# Fitting a helical minibinder to a four helix bundle protein

A nonpolar strip bordered by charges poses two problems at once: a binder must cover the leucines and isoleucines while accommodating the polar groups beside them. Such a site runs along this target, a four helix bundle protein from Clostridiaceae. All structures here were predicted, and all outcomes were computed from their interfaces rather than measured.

Target sequence: MTQRKVIESYFQDLNNLVDILTKLVGSYRSLIGGADEISRITFADKGNVKDALKRAEELGAIIDEIIKTLDKVCYTYINYTKIKSEAVRAKIDAQNIMIEINEELKFRN

Starting binder, with 80 residues and two helices: HRRQRRRKRRMHRRLKRLLRRVRKLAREEKERAKRLKAASGSDEDEEELQRIIDDAQAVMDDADEDIETLNEMDRRLARQ

Computed backbone of the complex, before any changes:
């Protein structure tokens, strides 16, 4: 194995992990957006609103693990700041959706 | 060497668990959207719910692909 091939294998593995984490952040944003729209469609049904809130909360727990993994794997990667910013924004969007759902639940009671 | 390889496998295992959790939530979101679409009386809602179904399926497909990438990386580590 040449020194060049060893170095190329290392960067390929790092790129694979970065790509997976980048897609995870995008996937998370997609699921949060879907949960938001599902909750809007179901606002007339108190039971469905509680279920939407439960799912948003489960998604909220996952984003912290994504951010933690980004910090461990990617902190020296040149695009780390961009990917981290996208993950933090997704977390904020999820928190805002949870606030909206909780206010709807309070209004209906 | 051996310690480094063990740390990599542990990281891959953790990441696969995270991908499986995301996949499960995507499947559940897809099924909720399907139920709402079936009960919908609005063409506008049906179109939006179909987009959610399609997007959730894409999340599941991406997770499956990424798990396979991690499996291949693990197979490479085992050969070293």
């Amino acid at each position: 194995m040449t020194q060049r091939k060893v170095i190329e294998s290392y960067f390929q593995d790092l790129n694979n992990l970065v790509d997976i984490l980048t897609k995870l952040v995008g996937s998370y944003r997609s699921l949060i957006g879907g949960a938001d729209e599902i909750s809007r469609i179901t606002f007339a049904d108190k039971g469905n609103v509680k279920d939407a809130l439960k799912r948003a909360e489960e998604l909220g727990a996952i984003i912290d693990e994504i951010i933690k993994t980004l910090d461990k794997v990617c902190y020296t990667y040149i695009n780390y700041t961009k990917i981290k910013s996208e993950a933090v924004r997704a977390k904020i969007d999820a928190q805002n959706i949870m606030i909206e759902i909780n206010e709807e639940l309070k209004f209906r009671n | 060497h051996r310690r480094q390889r063990r740390r990599k496998r542990r990281m891959h295992r953790r990441l696969k668990r995270l991908l499986r959790r995301v996949r499960k939530l995507a499947r559940e979101e897809k099924e909720r959207a399907k139920r709402l679409k079936a009960a919908s009386g609005s063409d506008e809602d049906e179109e939006e719910l179909q987009r959610i179904i399609d997007d959730a399926q894409a999340v599941m497909d991406d997770a499956d692909e990424d798990i396979e990438t991690l499996n291949e990386m693990d197979r490479r580590l085992a050969r070293q």

Each mutant was made from the best design so far and compared with it. Changes were always in the binder and were carried forward only where stated.

1. Leu49 to Val, Ile52 to Val and Thr69 to Ser shortened three side chains on the second helix. On the target, the first had touched Ile41, the second Gly34, Glu37 and Ile38, and the third Asn16 and Ile20. Predicted affinity was about the same. All three lost packing, perhaps offset by a new contact between binder Leu36 and target Ile41.

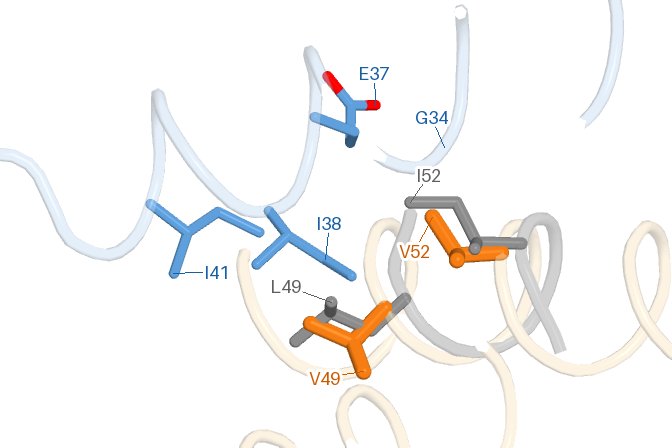
Ile52 to Val and Leu49 to Val near target Glu37, Ile38 and Ile41, with old side chains gray, new ones orange and target residues blue. The close-ups each come from a single predicted structure, whose polar contacts are dashed; a bond that most other predictions lack is treated as absent in the text.

2. Glu29, on the first helix against the target's Leu31 and Gly34, was changed to Gln. Affinity was expected to hold steady. Gln kept both contacts and hydrogen bonded to the Leu31 backbone, suggesting that the charge was dispensable here.

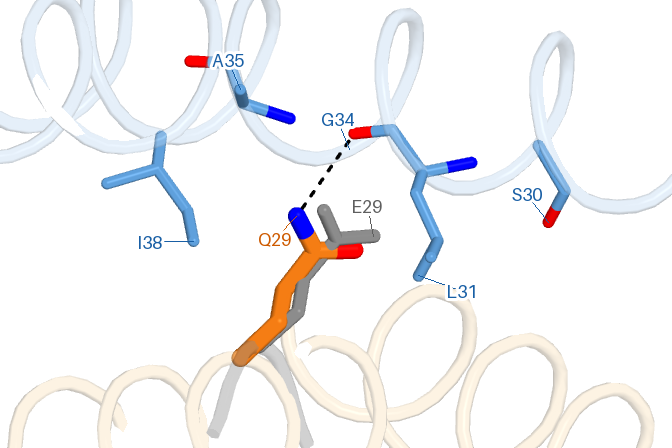
Glu29 to Gln beside target Leu31 and Gly34.

3. This mutant combined Leu25 to Lys, Ala26 to Lys and Asp45 to Leu. Leu25 had rested on the target's Glu58, Leu59 and Ile62, Ala26 on its Leu31, and Asp45 on its Ile41. The set was expected to reduce affinity greatly, and the binder could not be placed reliably. Two lysines facing nonpolar surface were a plausible cause, though neither was tested alone.

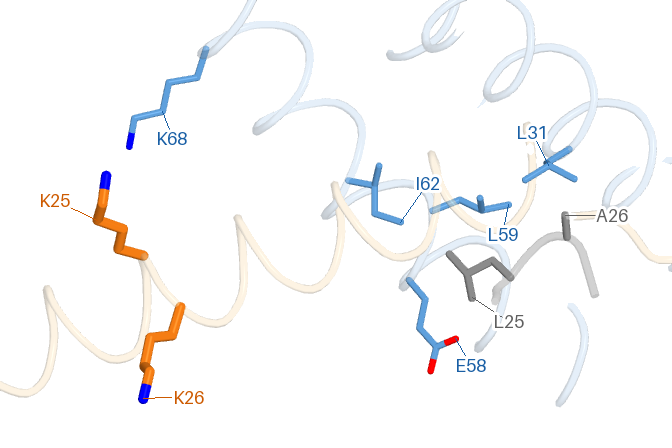
Leu25 to Lys and Ala26 to Lys, laid onto the earlier pose, near target Leu31, Leu59 and Ile62.

4. Binder Glu65, which formed a salt bridge with target Lys23, was changed to Asp. Modelled affinity hardly moved. The shorter acid lost the bridge, probably at little cost because binder Asp66 also paired with that lysine.

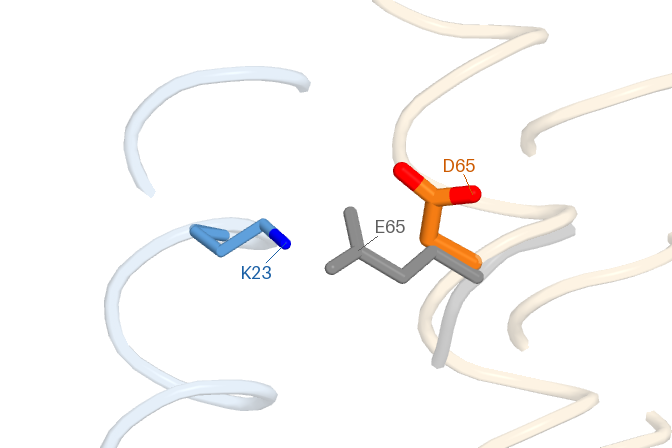
Glu65 to Asp beside target Lys23.

5. Arg32 to Gln replaced a first-helix residue that formed a salt bridge with target Asp51 but also lay against the positive Arg55. The change was expected to enhance affinity and was kept. Gln packed against target Ile38 and hydrogen bonded to Arg55 and the Asn48 backbone. Trading charge repulsion for hydrogen bonds apparently outweighed the loss of two salt bridges, its own and that from binder Glu28 to Arg55.

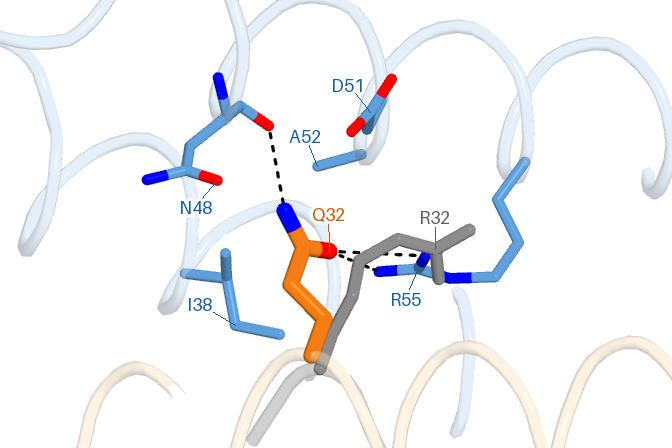
Arg32 to Gln among target Ile38, Asn48, Asp51 and Arg55.

6. Arg21, leaning from the first helix onto target Ile62, was changed to Lys. No real shift in affinity was predicted. Lys only grazed the target's Ile62 and Glu65, so the retained positive charge may have mattered more than close packing.

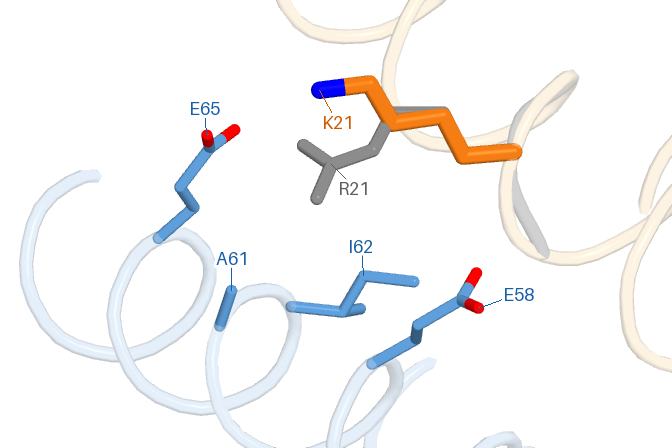
Arg21 to Lys near target Glu58, Ile62 and Glu65.

7. Ile52 to Val was tried alone, where Ile now covered the target's Gly34 and Ile38. Computed affinity stayed level. Val kept Gly34 and exchanged Ile38 for Glu37, suggesting that the extra carbon added little.

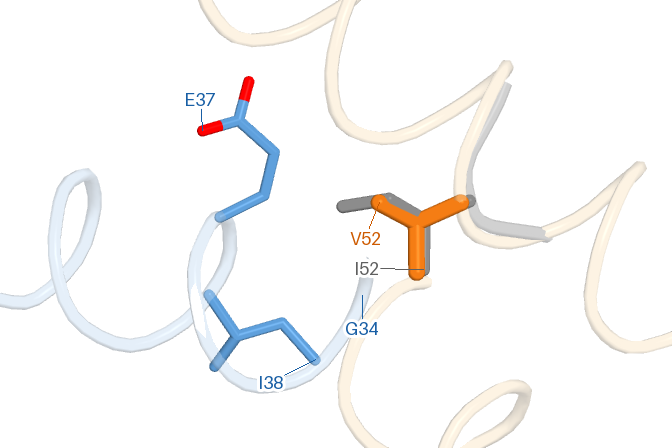
Ile52 to Val against target Gly34, Glu37 and Ile38.

8. His12 to Gln, Leu18 to Val and Leu25 to Lys all fell on the first helix. On the target, His12 had brushed Leu17, Leu18 had touched Ile62 and Glu65, and Leu25 had met Arg55, Glu58 and Leu59. Together they were expected to reduce affinity. Gln12 made no lasting contact, Val18 touched target Leu24, Glu65 and Ile66, and Lys25 paired with Glu58 while lying on Leu59. Partly burying a charge may have cost more than that bridge returned, but the other changes could share the blame.

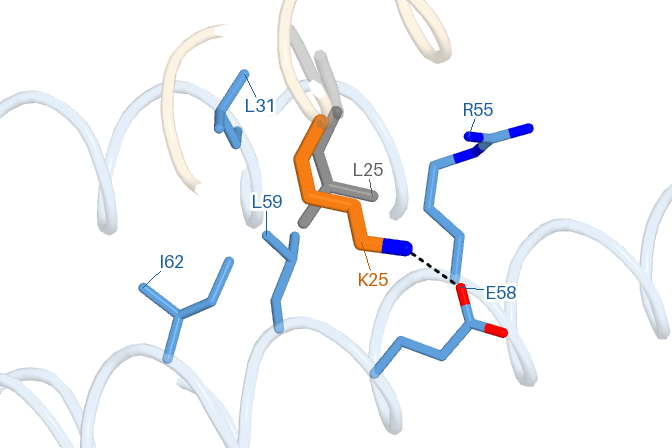
Leu25 to Lys near target Arg55, Glu58 and Leu59.

9. Val22 to Ala trimmed a first-helix residue set against the target's Leu24 and Ile62. This mutant was expected to enhance affinity and became the best design so far. Ala made only light contact, but binder Leu15 gained target Ile66 and Leu70, and binder Met11 gained target Thr69. Removing a side chain branched next to the backbone may have let the helix settle better.

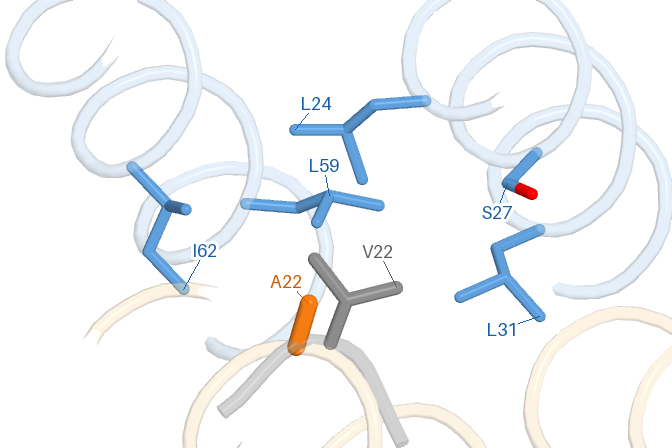
Val22 to Ala among target Leu24, Leu59 and Ile62.

10. Leu25, lying on the target's Arg55, Glu58 and Leu59, was changed to Ile. Predicted affinity was essentially unchanged. Ile kept all three partners, so the exact shape of this nonpolar residue seemed unimportant.

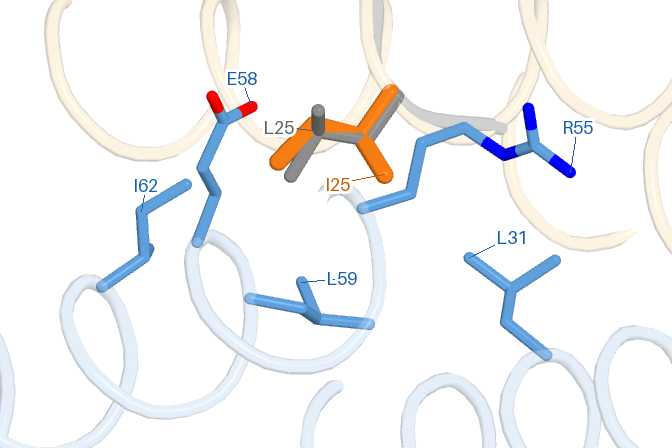
Leu25 to Ile against target Arg55, Glu58 and Leu59.

11. Leu25 to Val put a smaller residue against the same three target partners. It was expected to leave affinity much as it was. Val held those contacts, and binder Arg21 gained a salt bridge with target Glu58, possibly compensating for the lost bulk.

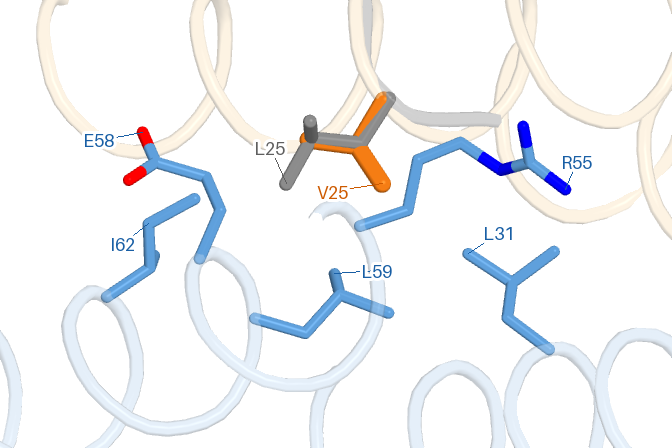
Leu25 to Val against target Arg55, Glu58 and Leu59.

12. Arg21, still resting on target Ile62, was changed to Met. The change was expected to reduce affinity sharply, and no dependable bound arrangement emerged. Since Lys had been tolerated, positive charge near the target's Glu58 and Glu65 probably mattered, although the packing contact alone did not explain so large a loss.

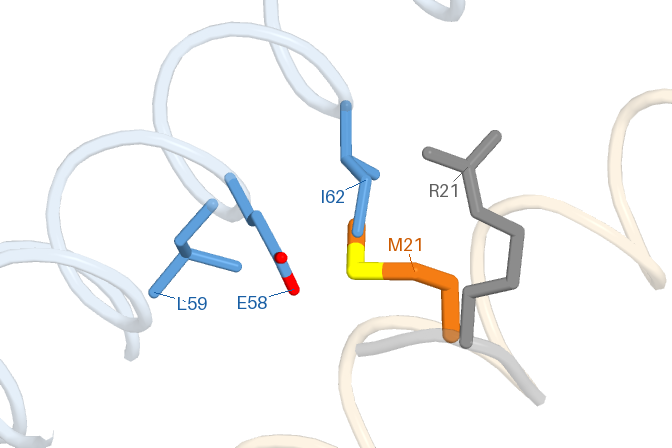
Arg21 to Met, laid onto the earlier pose, near target Glu58 and Ile62.

13. Arg21 to Glu came with Glu29 to Ile and Asp66 to Ile. Arg21 had touched target Ile62, Glu29 had bridged to target Arg55 while contacting Leu31, Gly34 and Ile38, and Asp66 had bridged to target Lys23 while contacting Ile20. A large reduction in affinity was expected. The binder shifted, with Glu21 still on Ile62, Ile29 on target Arg55 and Ala56, and Ile66 on target Leu17, Ile20 and Leu21. Two lost bridges and a reversed charge could each have contributed.

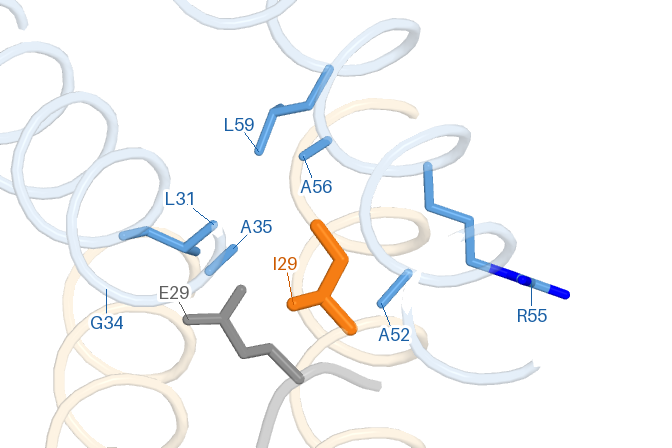
Glu29 to Ile near target Leu31, Arg55 and Ala56.

14. Met73 to Arg altered a residue late in the second helix that covered the target's Asp13, Asn16 and Leu17. It was expected to reduce affinity. Arg formed a salt bridge with Asp13, but the binder moved and its Met11 left target Leu17, Thr69 and Val73. Methionine's packing had probably helped hold this end in register.

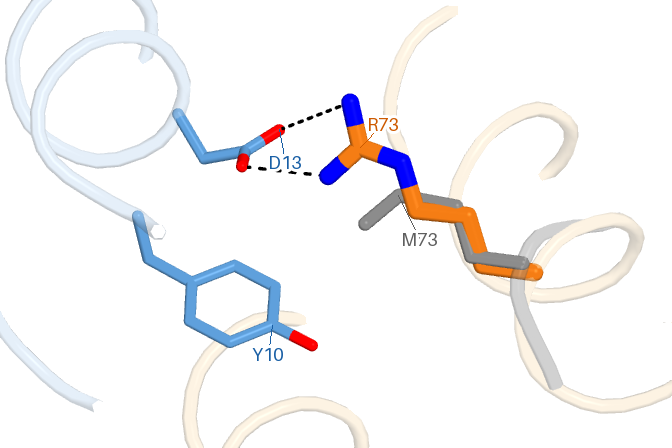
Met73 to Arg near target Tyr10 and Asp13, with the old binder laid onto the new pose.

15. Glu29 to Lys, Ile52 to Pro and Arg76 to Glu were made together. Glu29 and Arg76 had formed salt bridges with target Arg55 and Asp13 respectively, and Ile52 had covered target Gly34, Glu37 and Ile38. Affinity was predicted to stay about the same. Lys29 hydrogen bonded to the target's Ser30 backbone and touched Leu31 and Arg55, Pro52 kept only Glu37, and Glu76 had no stable partner. Proline usually strains a helix, but new contacts with the target's loop residues Phe43 and Ala44 may have balanced the losses.

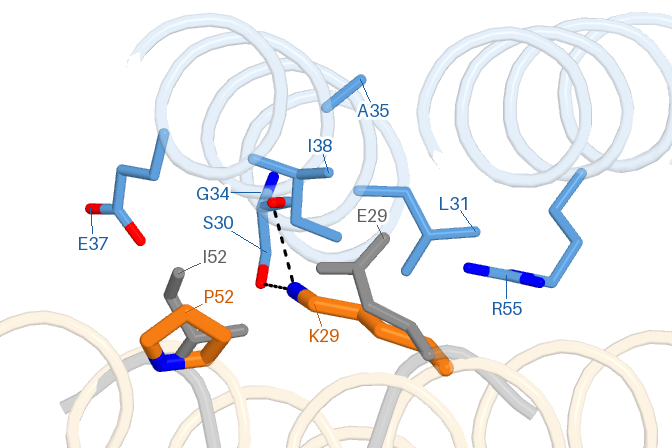
Glu29 to Lys and Ile52 to Pro near target Ser30, Glu37 and Arg55.

16. Leu19 to Val, Glu29 to Asp and Arg76 to Gly shortened residues whose target partners included Ile20, Arg55 and Asp13 respectively. The combination was expected to reduce affinity severely. Val19 switched to target Leu24, Asp29 kept the Arg55 bridge but none of the packing, and Gly76 lost contact. Thinner packing and a helix loosened by glycine were possible causes that this mutant could not separate.

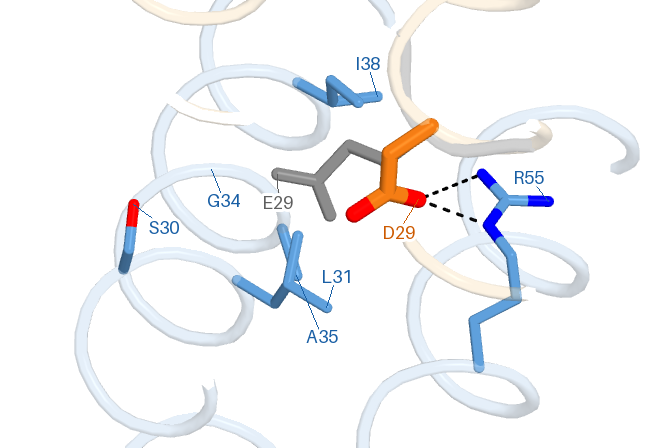
Glu29 to Asp near target Leu31, Gly34 and Arg55.

17. Glu48 to Thr, Asp55 to Gln and Val59 to Ser ran along the second helix. Glu48 had touched target Ile41 and the like-charged Glu37, Asp55 had just reached target Ser30, and Val59 had lain on target Ser27 and Leu31. The trio was expected to enhance affinity and was carried forward. Thr48 packed against Glu37, while Gln55 and Ser59 hydrogen bonded to Ser30 and Ser27 respectively. Less repulsion and better polar pairing probably helped, though no single change could be credited.

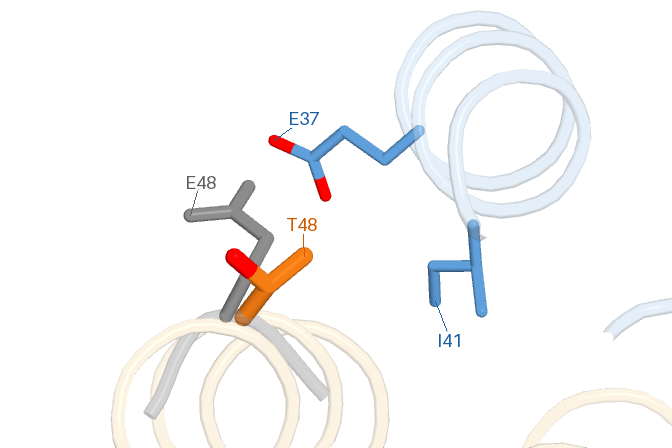
Glu48 to Thr beside target Glu37 and Ile41.

18. Ala22, now touching target Ile62, was changed to Leu. Expected affinity remained similar. Leu also reached target Leu24 and Leu59, but binder Leu19 lost target Ile20 and binder Gln55 lost its hydrogen bond. Since a larger residue fitted, valine's earlier drawback may have been its branching more than its size.

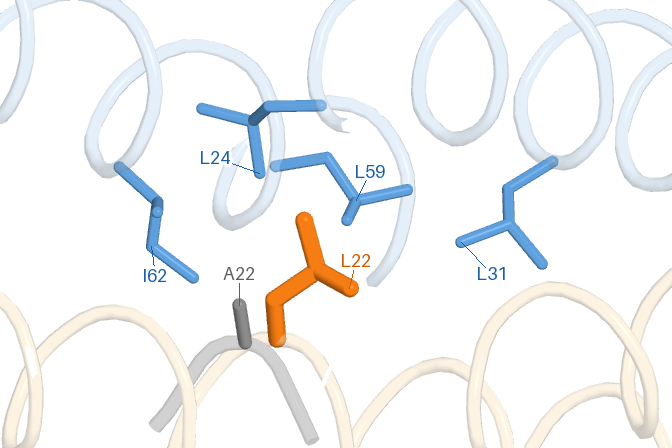
Ala22 to Leu among target Leu24, Leu59 and Ile62.

19. Leu70 to Gly removed a second-helix side chain that rested on target Ile20. This was expected to reduce affinity greatly, and the binder's placement became uncertain. Glycine probably both uncovered nonpolar surface and weakened the helix.

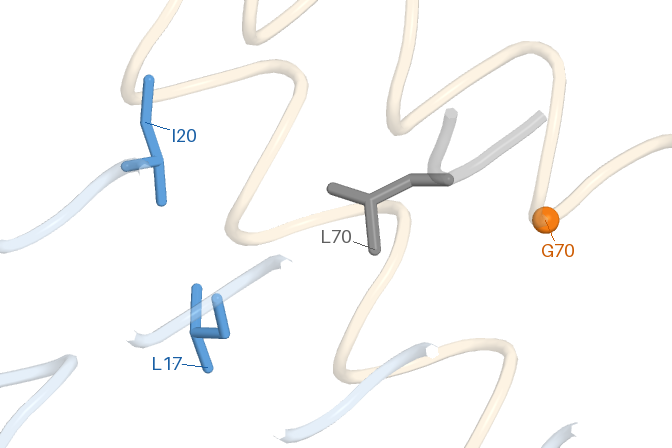
Leu70 to Gly near target Leu17 and Ile20.

The best design overall was mutant 17, carrying Val22 to Ala, Arg32 to Gln, Glu48 to Thr, Asp55 to Gln and Val59 to Ser. Its interface was modelled with confidence, and its changes together were expected to enhance affinity greatly over the start.

Final sequence: HRRQRRRKRRMHRRLKRLLRRARKLAREEKEQAKRLKAASGSDEDEETLQRIIDQAQASMDDADEDIETLNEMDRRLARQ

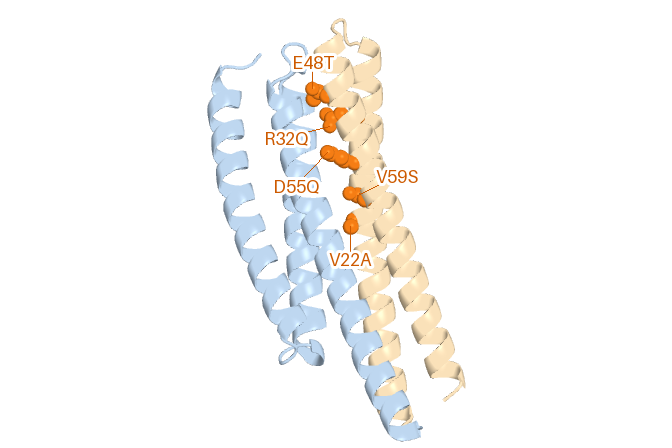
The final complex, with the target pale blue, the binder pale orange and side chains that differ from the start as orange spheres.

The predictions favored a binder whose first helix laid nonpolar residues at 11, 15, 18, 19, 22 and 25 along the target's leucine and isoleucine strip. Position 22 did well with Ala or Leu, and 25 with Leu, Ile or Val. On the second helix, Leu70 and Met73 appeared to anchor the binder near target Ile20 and Asn16, whereas positions 52 and 65 tolerated shorter residues.

Around this core, they favored Arg or Lys at binder position 21, Gln at 32 facing target Asn48 and Arg55, and a long polar residue at 29. Neutral polar residues at 48, 55 and 59 were favored as a group, opposite target Glu37, Ser30 and Ser27. The predictions argued against Met at 21, Val at 22, Arg at 32 or 73, and Gly at 70. Lys at 25 and Ile or Asp at 29 also fared poorly, though only ever tested alongside other changes.